A Minibinder Against a Cyanobacterial Anti-Sigma Factor Antagonist

The starting design was a helical minibinder of 69 residues, modelled with its second and third helices lying against a mostly helical face of an anti-sigma factor antagonist from Cyanophyceae. All structures and binding effects here were computed, and none was measured.

The target sequence, possibly a single domain of the protein: MFKVFQPNQFVTEVNAFEIREWVQDSISKGANHLLIDFQDVTFINSSGLGALAIALKMVRDAGCRLAICSLSAQARMTLEIAGMDRAFEIYACSDEFKRNTLEVQAQGV

The starting binder sequence: SKDEKEIKKLKKIAEDLIDEIEEKIKSKGQDPKKPMKFLDKSLDEVVEGNDLKEHKEFVEQLEAYLDVV

In silico complex, binder last:
């Protein structure tokens, strides 16, 4: 099962709990593939990166998959500076993630 | 005060976690310079805020960061 979260404007301390709650709710409903879509996100700070790290850990602990997509140049650079770009599966857009997910399922995984 | 003692303890824990993150990054053959500069700045911001809840949150974030790097 497939779930998408789209933060609005910022990923910071202001919406960190919302991200965590979305992850928990999605896993509890049997989601296996989670996506955070950054298309409306123009800024991410250190607290936002911390929230993403917590989300990634929660998803990995549950045996699920978390990806991100549609990163602005600022958001991409912030992840790269923190060394977190290597931890995430990153797609250009949500359609690319969905296509990859269907392809993986067709190959028997 | 009690909060000040706990904040000092959490700061020490955060510093130790940052050291562990550095060692993990190095053990994977990666350059820790940029991530460590980022985490040091993040710690400085939390310390400046001097708030118990923010320190607790930061430690949780660092534990997650250590796991995912």
């Amino acid at each position: 099962m497939f779930k998408v979260f789209q933060p609005n404007q910022f990923v910071t301390e202001v919406n960190a709990f919302e991200i965590r709650e979305w992850v928990q709710d999605s896993i509890s409903k049997g989601a296996n593939h989670l996506l955070i879509d950054f298309q409306d996100v123009t800024f991410i700070n250190s607290s936002g990166l911390g929230a993403l790290a917590i989300a990634l850990k929660m998803v990995r602990d549950a045996g699920c998959r978390l990806a991100i997509c549609s990163l602005s140049a600022q958001a991409r650079m912030t992840l790269e500076i923190a060394g977190m770009d290597r931890a995430f599966e990153i797609y250009a857009c949500s359609d690319e993630f969905k296509r990859n997910t269907l392809e993986v399922q067709a190959q028997g995984v | 005060s009690k909060d000040e003692k706990e904040i000092k303890k959490l700061k020490k824990i955060a510093e130790d976690l940052i050291d562990e993150i550095e060692e993990k990054i190095k053990s994977k053959g990666q350059d820790p310079k940029k991530p460590m500069k980022f985490l040091d700045k993040s710690l400085d911001e939390v310390v400046e805020g001097n708030d118990l809840k923010e320190h607790k949150e930061f430690v949780e974030q660092l534990e997650a960061y250590l796991d995912v790097v």

The binder's Pro35 and Phe38 sat near the target's Ala82, while its third helix ran from the target's Arg20, past Gly50, Ala53 and Ile54, to Arg60. Each variant was built on the current lead, the best design so far, and compared with it.

The first variant, Y65K, replaced a binder tyrosine that rested against the target's Met84 and hydrogen-bonded to the backbone of Ala82. Predicted affinity decreased sharply, and no reliable bound arrangement emerged. Lysine probably brought a charge into a nonpolar spot, where it would be costly to strip of water.

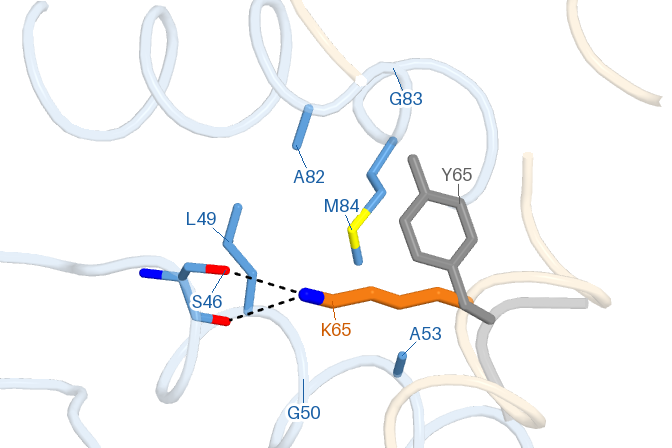
Y65K near the target's Ala82 and Met84, with the old side chain gray, the new one orange and target residues blue. Here and below, any dashes link polar atoms that lie close in one sampled model; only those that persist from model to model count as bonds in the text.

The next variant combined E45N, Y65V, D67E and V68E. On the target, Glu45 had grazed Ser46, Tyr65 had met Ala82 and Met84, Asp67 had lain against Lys57 near Asp61, and Val68 had touched Leu56 and Lys57, its backbone bonded to Arg60. The set was predicted to diminish binding greatly, leaving the placement uncertain. A carboxylate beside the target's Leu56 was one plausible cause among the four substitutions.

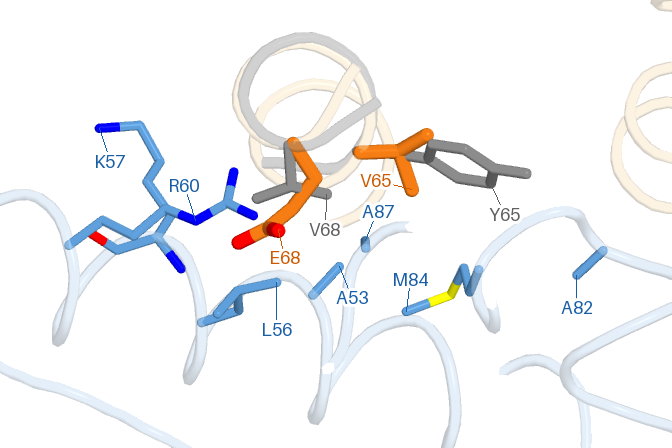
V68E and Y65V, laid onto the earlier design's pose, near the target's Leu56, Lys57 and Met84.

E60R and D67N removed two acids from the binder. Glu60 had formed a salt bridge with the target's Arg20 and leaned on Ile54, while Asp67 had contacted Lys57. Predicted affinity decreased. Both new side chains kept their packing partners, but the new arginine faced the like charge of Arg20, a likely source of repulsion. The binder's Val68 also lost the target's Lys57, while its Gln61 gained a hydrogen bond to the backbone of Ser47.

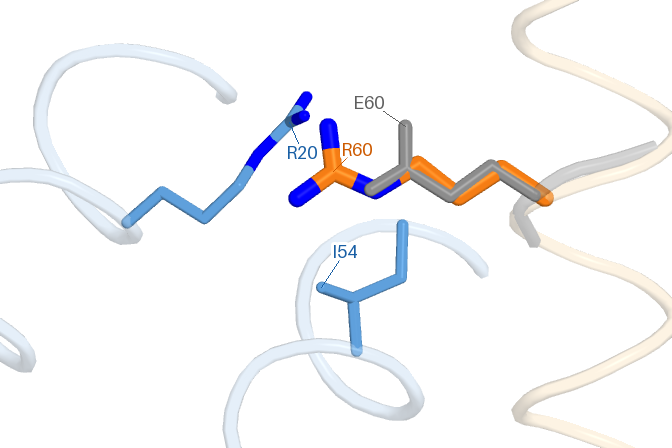
E60R beside the target's Arg20 and Ile54.

Then came E60W with V68Q, replacing the glutamate by the target's Arg20 and Ile54 and the valine by its Leu56 and Lys57. A large decrease in predicted affinity followed, with no dependable model of the complex. Tryptophan may have been too bulky, or glutamine too polar to lie against a leucine.

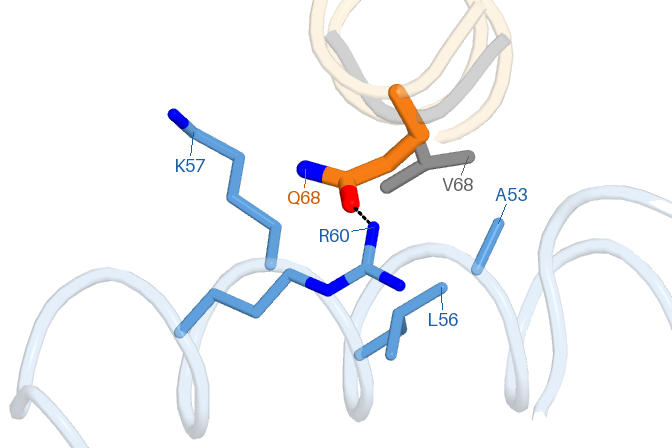
V68Q among the target's Ala53, Leu56, Lys57 and Arg60.

Another variant carried K34R, F38L, Q61A and V68A. Lys34 had brushed the target's Ile81, Phe38 had covered Ser46, Leu49 and Ala82, Gln61 had lain over Gly50, and Val68 had met Leu56 and Lys57. This combination was predicted to diminish binding severely, and the binder could not be placed with confidence. Shrinking three interface side chains together probably gave up too much buried surface.

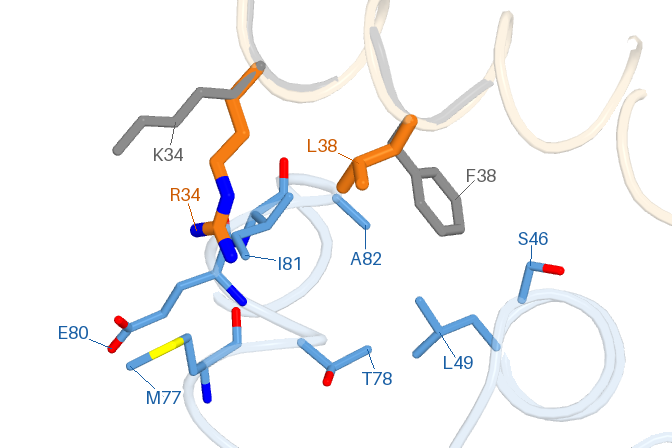
F38L and K34R, laid onto the earlier design's pose, near the target's Leu49, Ile81 and Ala82.

E60M, on its own, exchanged the glutamate that paired with the target's Arg20 and touched Ile54. Predicted affinity was essentially unchanged. Methionine kept the Ile54 contact without the salt bridge, and elsewhere the binder's Gln30 let go of the target's Arg86. The charge pair thus seemed dispensable, perhaps because nonpolar packing could substitute for it.

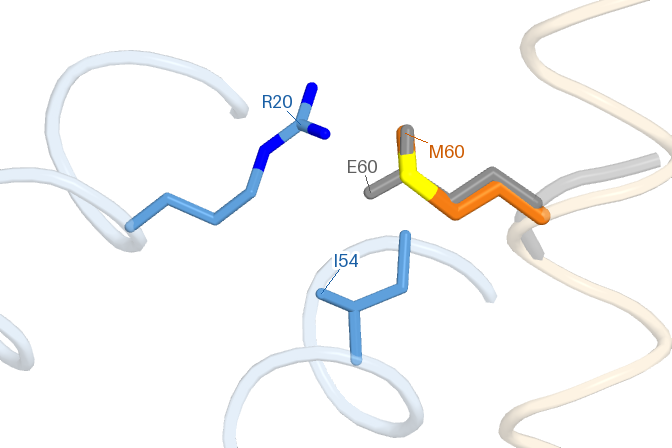
E60M next to the target's Arg20 and Ile54.

E57Q, E60Q, Q61Y and A64F all fell on the binder's third helix. Both glutamates had paired with the target's Arg20, Gln61 had covered Gly50, and Ala64 had nestled among Ala53, Ile54 and Lys57. Predicted affinity decreased steeply, and no trustworthy pose remained. Aromatic rings may not have fitted where the helices approached closely, although the loss of both acids could also have mattered.

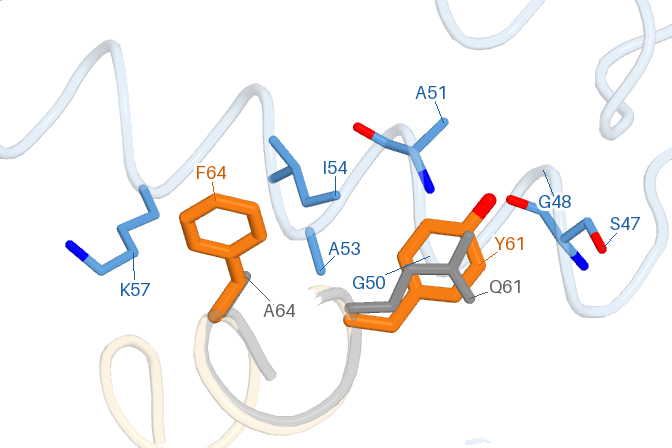
Q61Y and A64F, laid onto the earlier design's pose, over the target's Gly50, Ala53 and Ile54.

The following variant brought together Q30I, K34R, E54K and V68I. Gln30 had hydrogen-bonded to the target's Arg86, Lys34 had skimmed Ile81, Glu54 had no lasting partner, and Val68 had touched Leu56, Lys57 and Arg60. These substitutions were predicted to boost binding, and all four were carried into the current lead. Ile68 kept valine's contacts and also reached the target's Ala53 and Ala87. Ile30 lay against Arg86 without the hydrogen bond, and the other two remained marginal. Fuller nonpolar packing by Ile68 was an attractive explanation, though it was never tested alone.

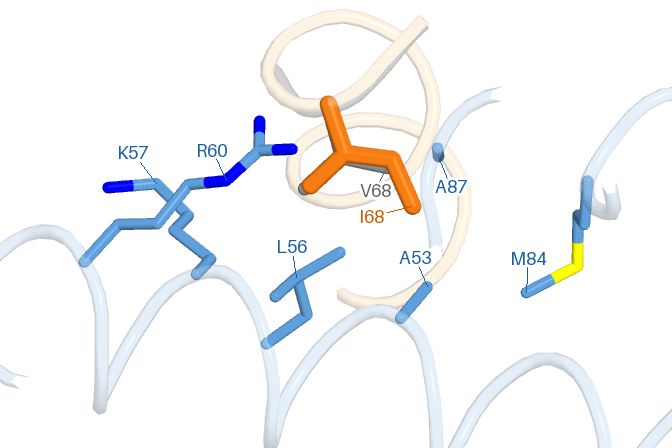
V68I among the target's Ala53, Leu56, Lys57 and Ala87.

F38Y added a hydroxyl to the binder ring that covered the target's Ser46, Leu49 and Ala82. It was predicted to diminish binding. Tyrosine kept the same neighbours, and the binder's Arg34 even settled against the target's Ile81, so the contacts did not explain the loss. Possibly the hydroxyl was partly buried without a partner.

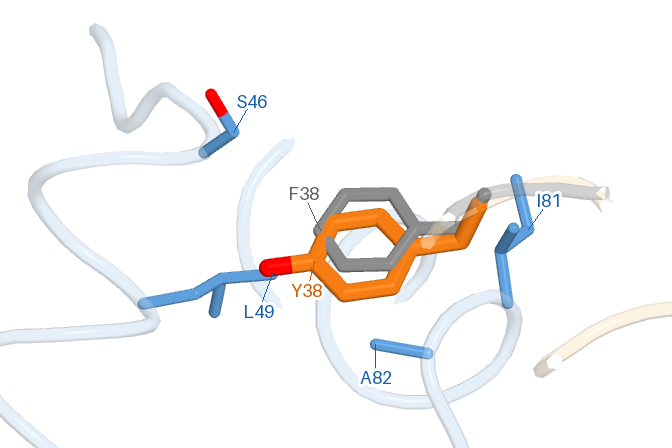
F38Y beside the target's Ser46, Leu49, Ile81 and Ala82.

S42N altered a binder serine that only grazed the target's Ser46. Predicted affinity stayed about level, and the substitution was not kept. Asparagine made equally faint contact, while the binder's Phe38 picked up the target's Ile81. This position probably lay too near the rim for the exchange to matter.

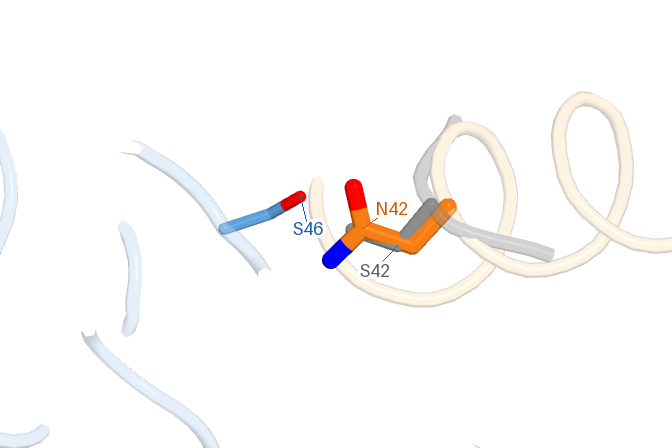
S42N near the target's Ser46.

With Q61T, the binder glutamine lying across the target's Gly50 became threonine. Predicted affinity decreased, although the Gly50 contact persisted. Glycine leaves a shallow hollow on a helix, which a short, branched side chain may have covered less well. Threonine is also less favorable within a helix.

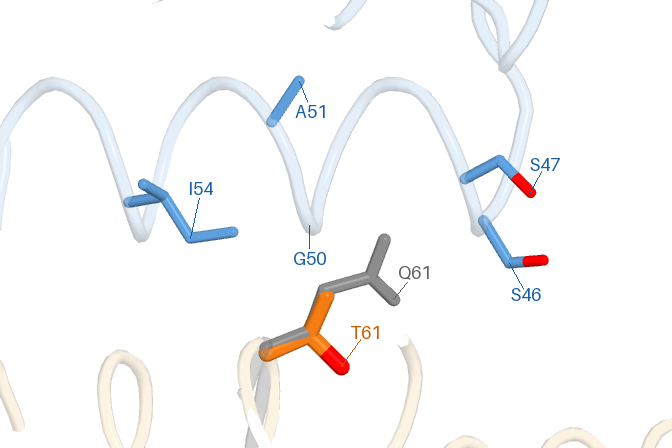
Q61T over the target's Ser47, Gly50 and Ile54.

E60R, Q61L, D67N and I68T were tried together. Glu60 had engaged the target's Arg20 and Ile54, Gln61 its Gly50, Asp67 its Lys57, and Ile68 the pocket around Leu56 and Ala87. The result was a large decrease in predicted affinity, without a credible docked structure. E60R and D67N had already fared poorly as a pair, and a smaller, more polar threonine in the pocket may have compounded the damage.

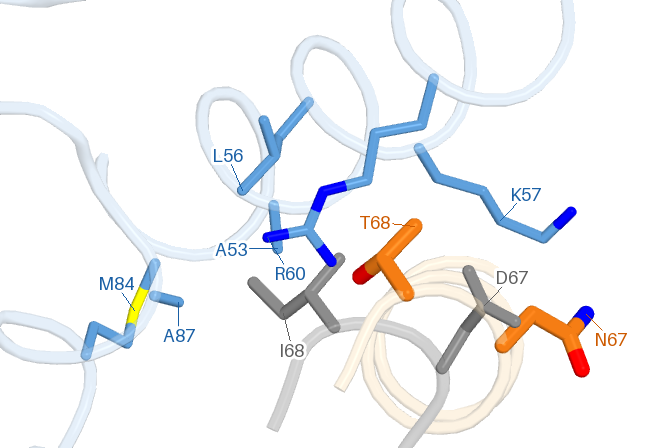
I68T and D67N, laid onto the earlier design's pose, near the target's Leu56, Lys57 and Ala87.

Next were E60Q, A64G, Y65Q and I68A. The old residues had met the target at Arg20 and Ile54, around Ala53, at Ala82 and Met84, and around Leu56, respectively. Together the substitutions were predicted to diminish binding drastically, and the binder's position became indeterminate. Much of the third helix's nonpolar face was gone, and glycine may have loosened the helix itself.

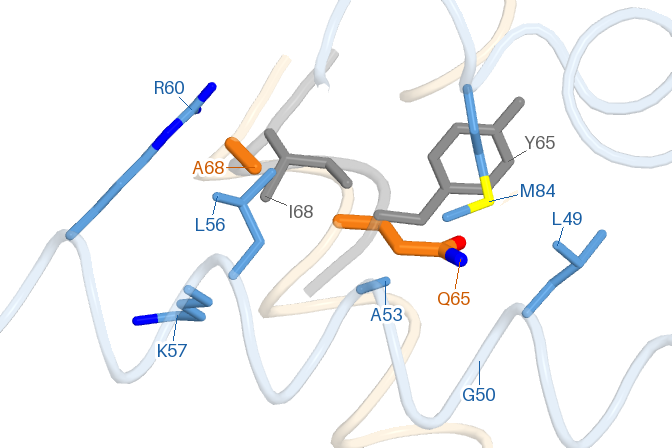
Y65Q and I68A, laid onto the earlier design's pose, near the target's Ala53, Leu56 and Met84.

E60D and Q61N each shortened a binder side chain by one carbon, the first beside the target's Arg20 and Ile54, the second over Gly50. Predicted affinity decreased by a wide margin. Asp60 made no salt bridge and scarcely reached Ile54, while Asn61 stayed on Gly50. The binder's Ala64 lost the target's Lys57, though Phe38 gained Ile81. Reach seemed to matter more than retaining the charge, and both new residues are also poorer helix formers.

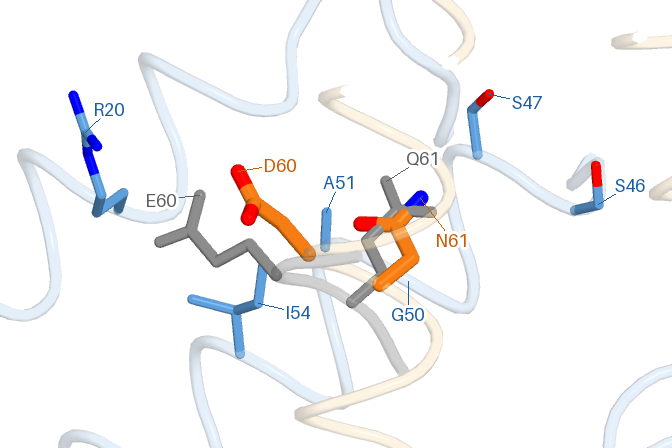
Q61N and E60D near the target's Arg20, Gly50 and Ile54.

I25F changed a residue of the binder's first helix that had no consistent contact with the target. This single substitution was predicted to boost binding, and it joined the current lead. The phenylalanine reached the target's loop at Gly83. A glycine leaves its backbone exposed, and the flat ring probably extended the interface by covering it.

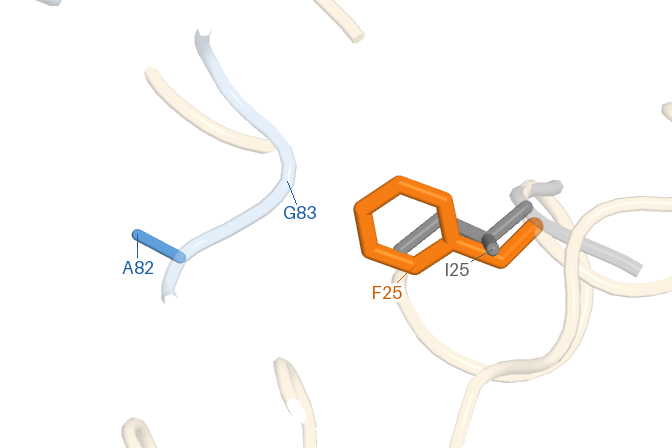
I25F near the target's Ala82 and Gly83.

F38Q, Q61R, I68M and V69L followed. Phe38 had covered the target's Ser46, Leu49 and Ala82, Gln61 had lain on Gly50 and Ile54, Ile68 had filled the Leu56 pocket, and Val69 had brushed Gly83. Predicted affinity decreased heavily, and no convincing complex formed in the model. Trading the ring for an amide and setting a charge over Gly50 were both plausible liabilities, but their effects could not be separated.

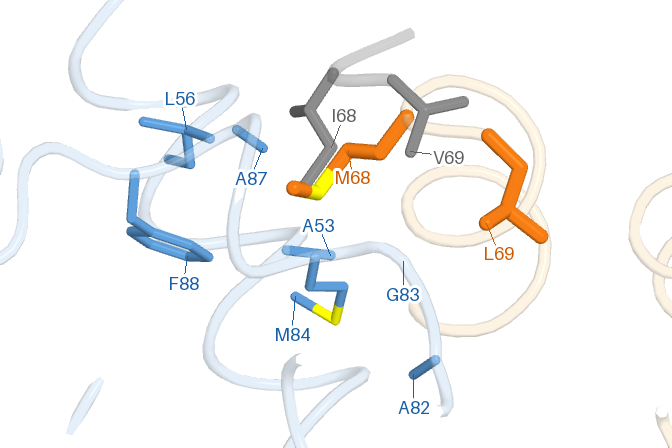
I68M and V69L near the target's Leu56, Gly83, Ala87 and Phe88.

E60I and Y65M replaced the binder glutamate bridging to the target's Arg20 and the tyrosine that met Met84 and the Ala82 backbone. Predicted affinity increased, and the pair entered the current lead. Ile60 lay against the target's Ile54 and Met65 against Met84, while the binder's Ile68 now also reached Phe88. With the salt bridge and hydrogen bond both gone, better nonpolar fit was the likely reason, though neither substitution could be credited alone.

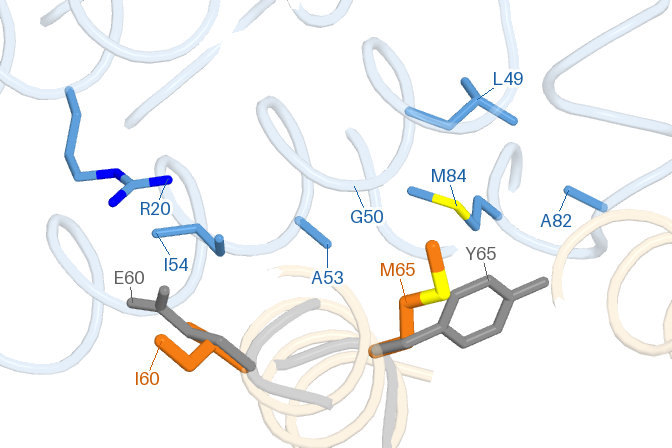
Y65M and E60I near the target's Arg20, Ile54, Ala82 and Met84.

In the variant with F25M, E45R, E57L and Q61E, the outgoing residues were Phe25 on the target's Gly83, Glu45 at the edge of Ser46, Glu57 paired with Arg20, and Gln61 over Gly50. It was predicted to diminish binding substantially and gave no well-defined pose. Losing the ring, breaking the remaining salt bridge and placing an acid against Gly50 could each have contributed.

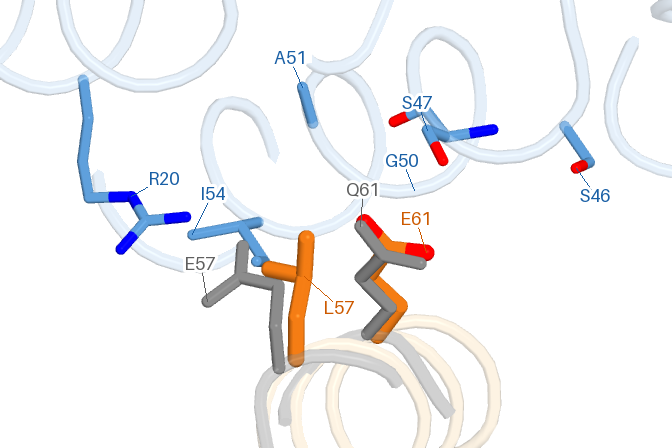
Q61E and E57L, laid onto the earlier design's pose, near the target's Arg20, Gly50 and Ile54.

R34L, F38M, E57D and M65I made up another variant. Arg34 had skirted the target's Glu80 and Ile81, Phe38 had spanned Ser46, Leu49, Ile81 and Ala82, Glu57 had paired with Arg20, and Met65 had met Met84. Here predicted affinity decreased greatly. Leu34 remained peripheral, Met38 kept only Leu49 and Ala82, Asp57 lost Arg20, and Ile65 left Met84 and merely grazed Ala53. Similar chemistry apparently could not make up for altered length and shape.

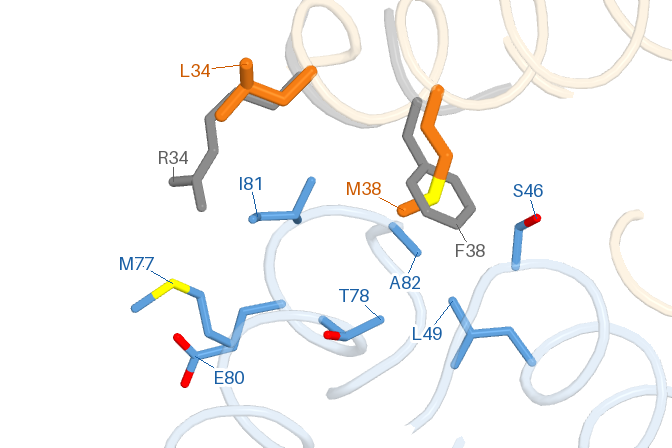
F38M and R34L near the target's Leu49, Glu80, Ile81 and Ala82.

The best design overall was therefore the one reached with E60I and Y65M, which also carried I25F, Q30I, K34R, E54K and V68I. Its predicted affinity was far above that of the starting design, and its interface was modelled with confidence.

The final binder sequence: SKDEKEIKKLKKIAEDLIDEIEEKFKSKGIDPKRPMKFLDKSLDEVVEGNDLKKHKEFVIQLEAMLDIV

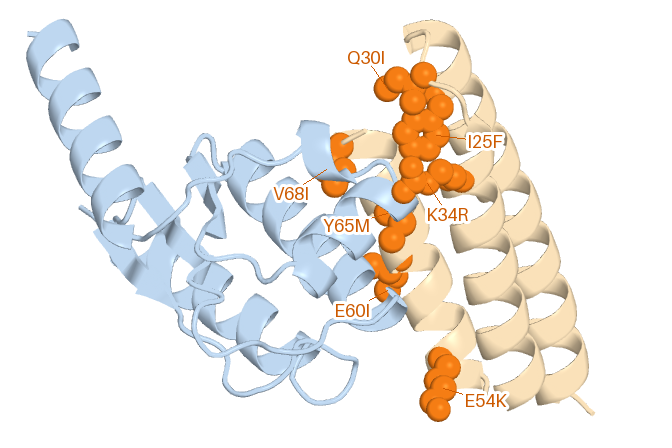
The whole final complex, with the target pale blue, the binder pale orange and the side chains that differ from the start as orange spheres.

The predictions favored a closely fitted, largely nonpolar binder face. They favored phenylalanine at binder position 38, over the target's Leu49 and Ala82, and again at 25, over Gly83. On the third helix, the best arrangement had isoleucine at 60 against the target's Ile54, methionine at 65 against Met84, and isoleucine at 68 among Ala53, Leu56, Ala87 and Phe88. Glutamine suited position 61, over the target's Gly50, while a small alanine at 64 and a glutamate at 57 reaching the target's Arg20 were retained throughout. The evidence for 57, 64 and 68, and for the particular residues chosen at 60 and 65, came only from combined substitutions.

The predictions argued against lysine at binder position 65, an added hydroxyl at 38 and threonine at 61. More tentatively, they disfavored a positive charge facing the target's Arg20, shortened side chains at 57, 60 and 61, bulk at 64, and small or polar residues at 68.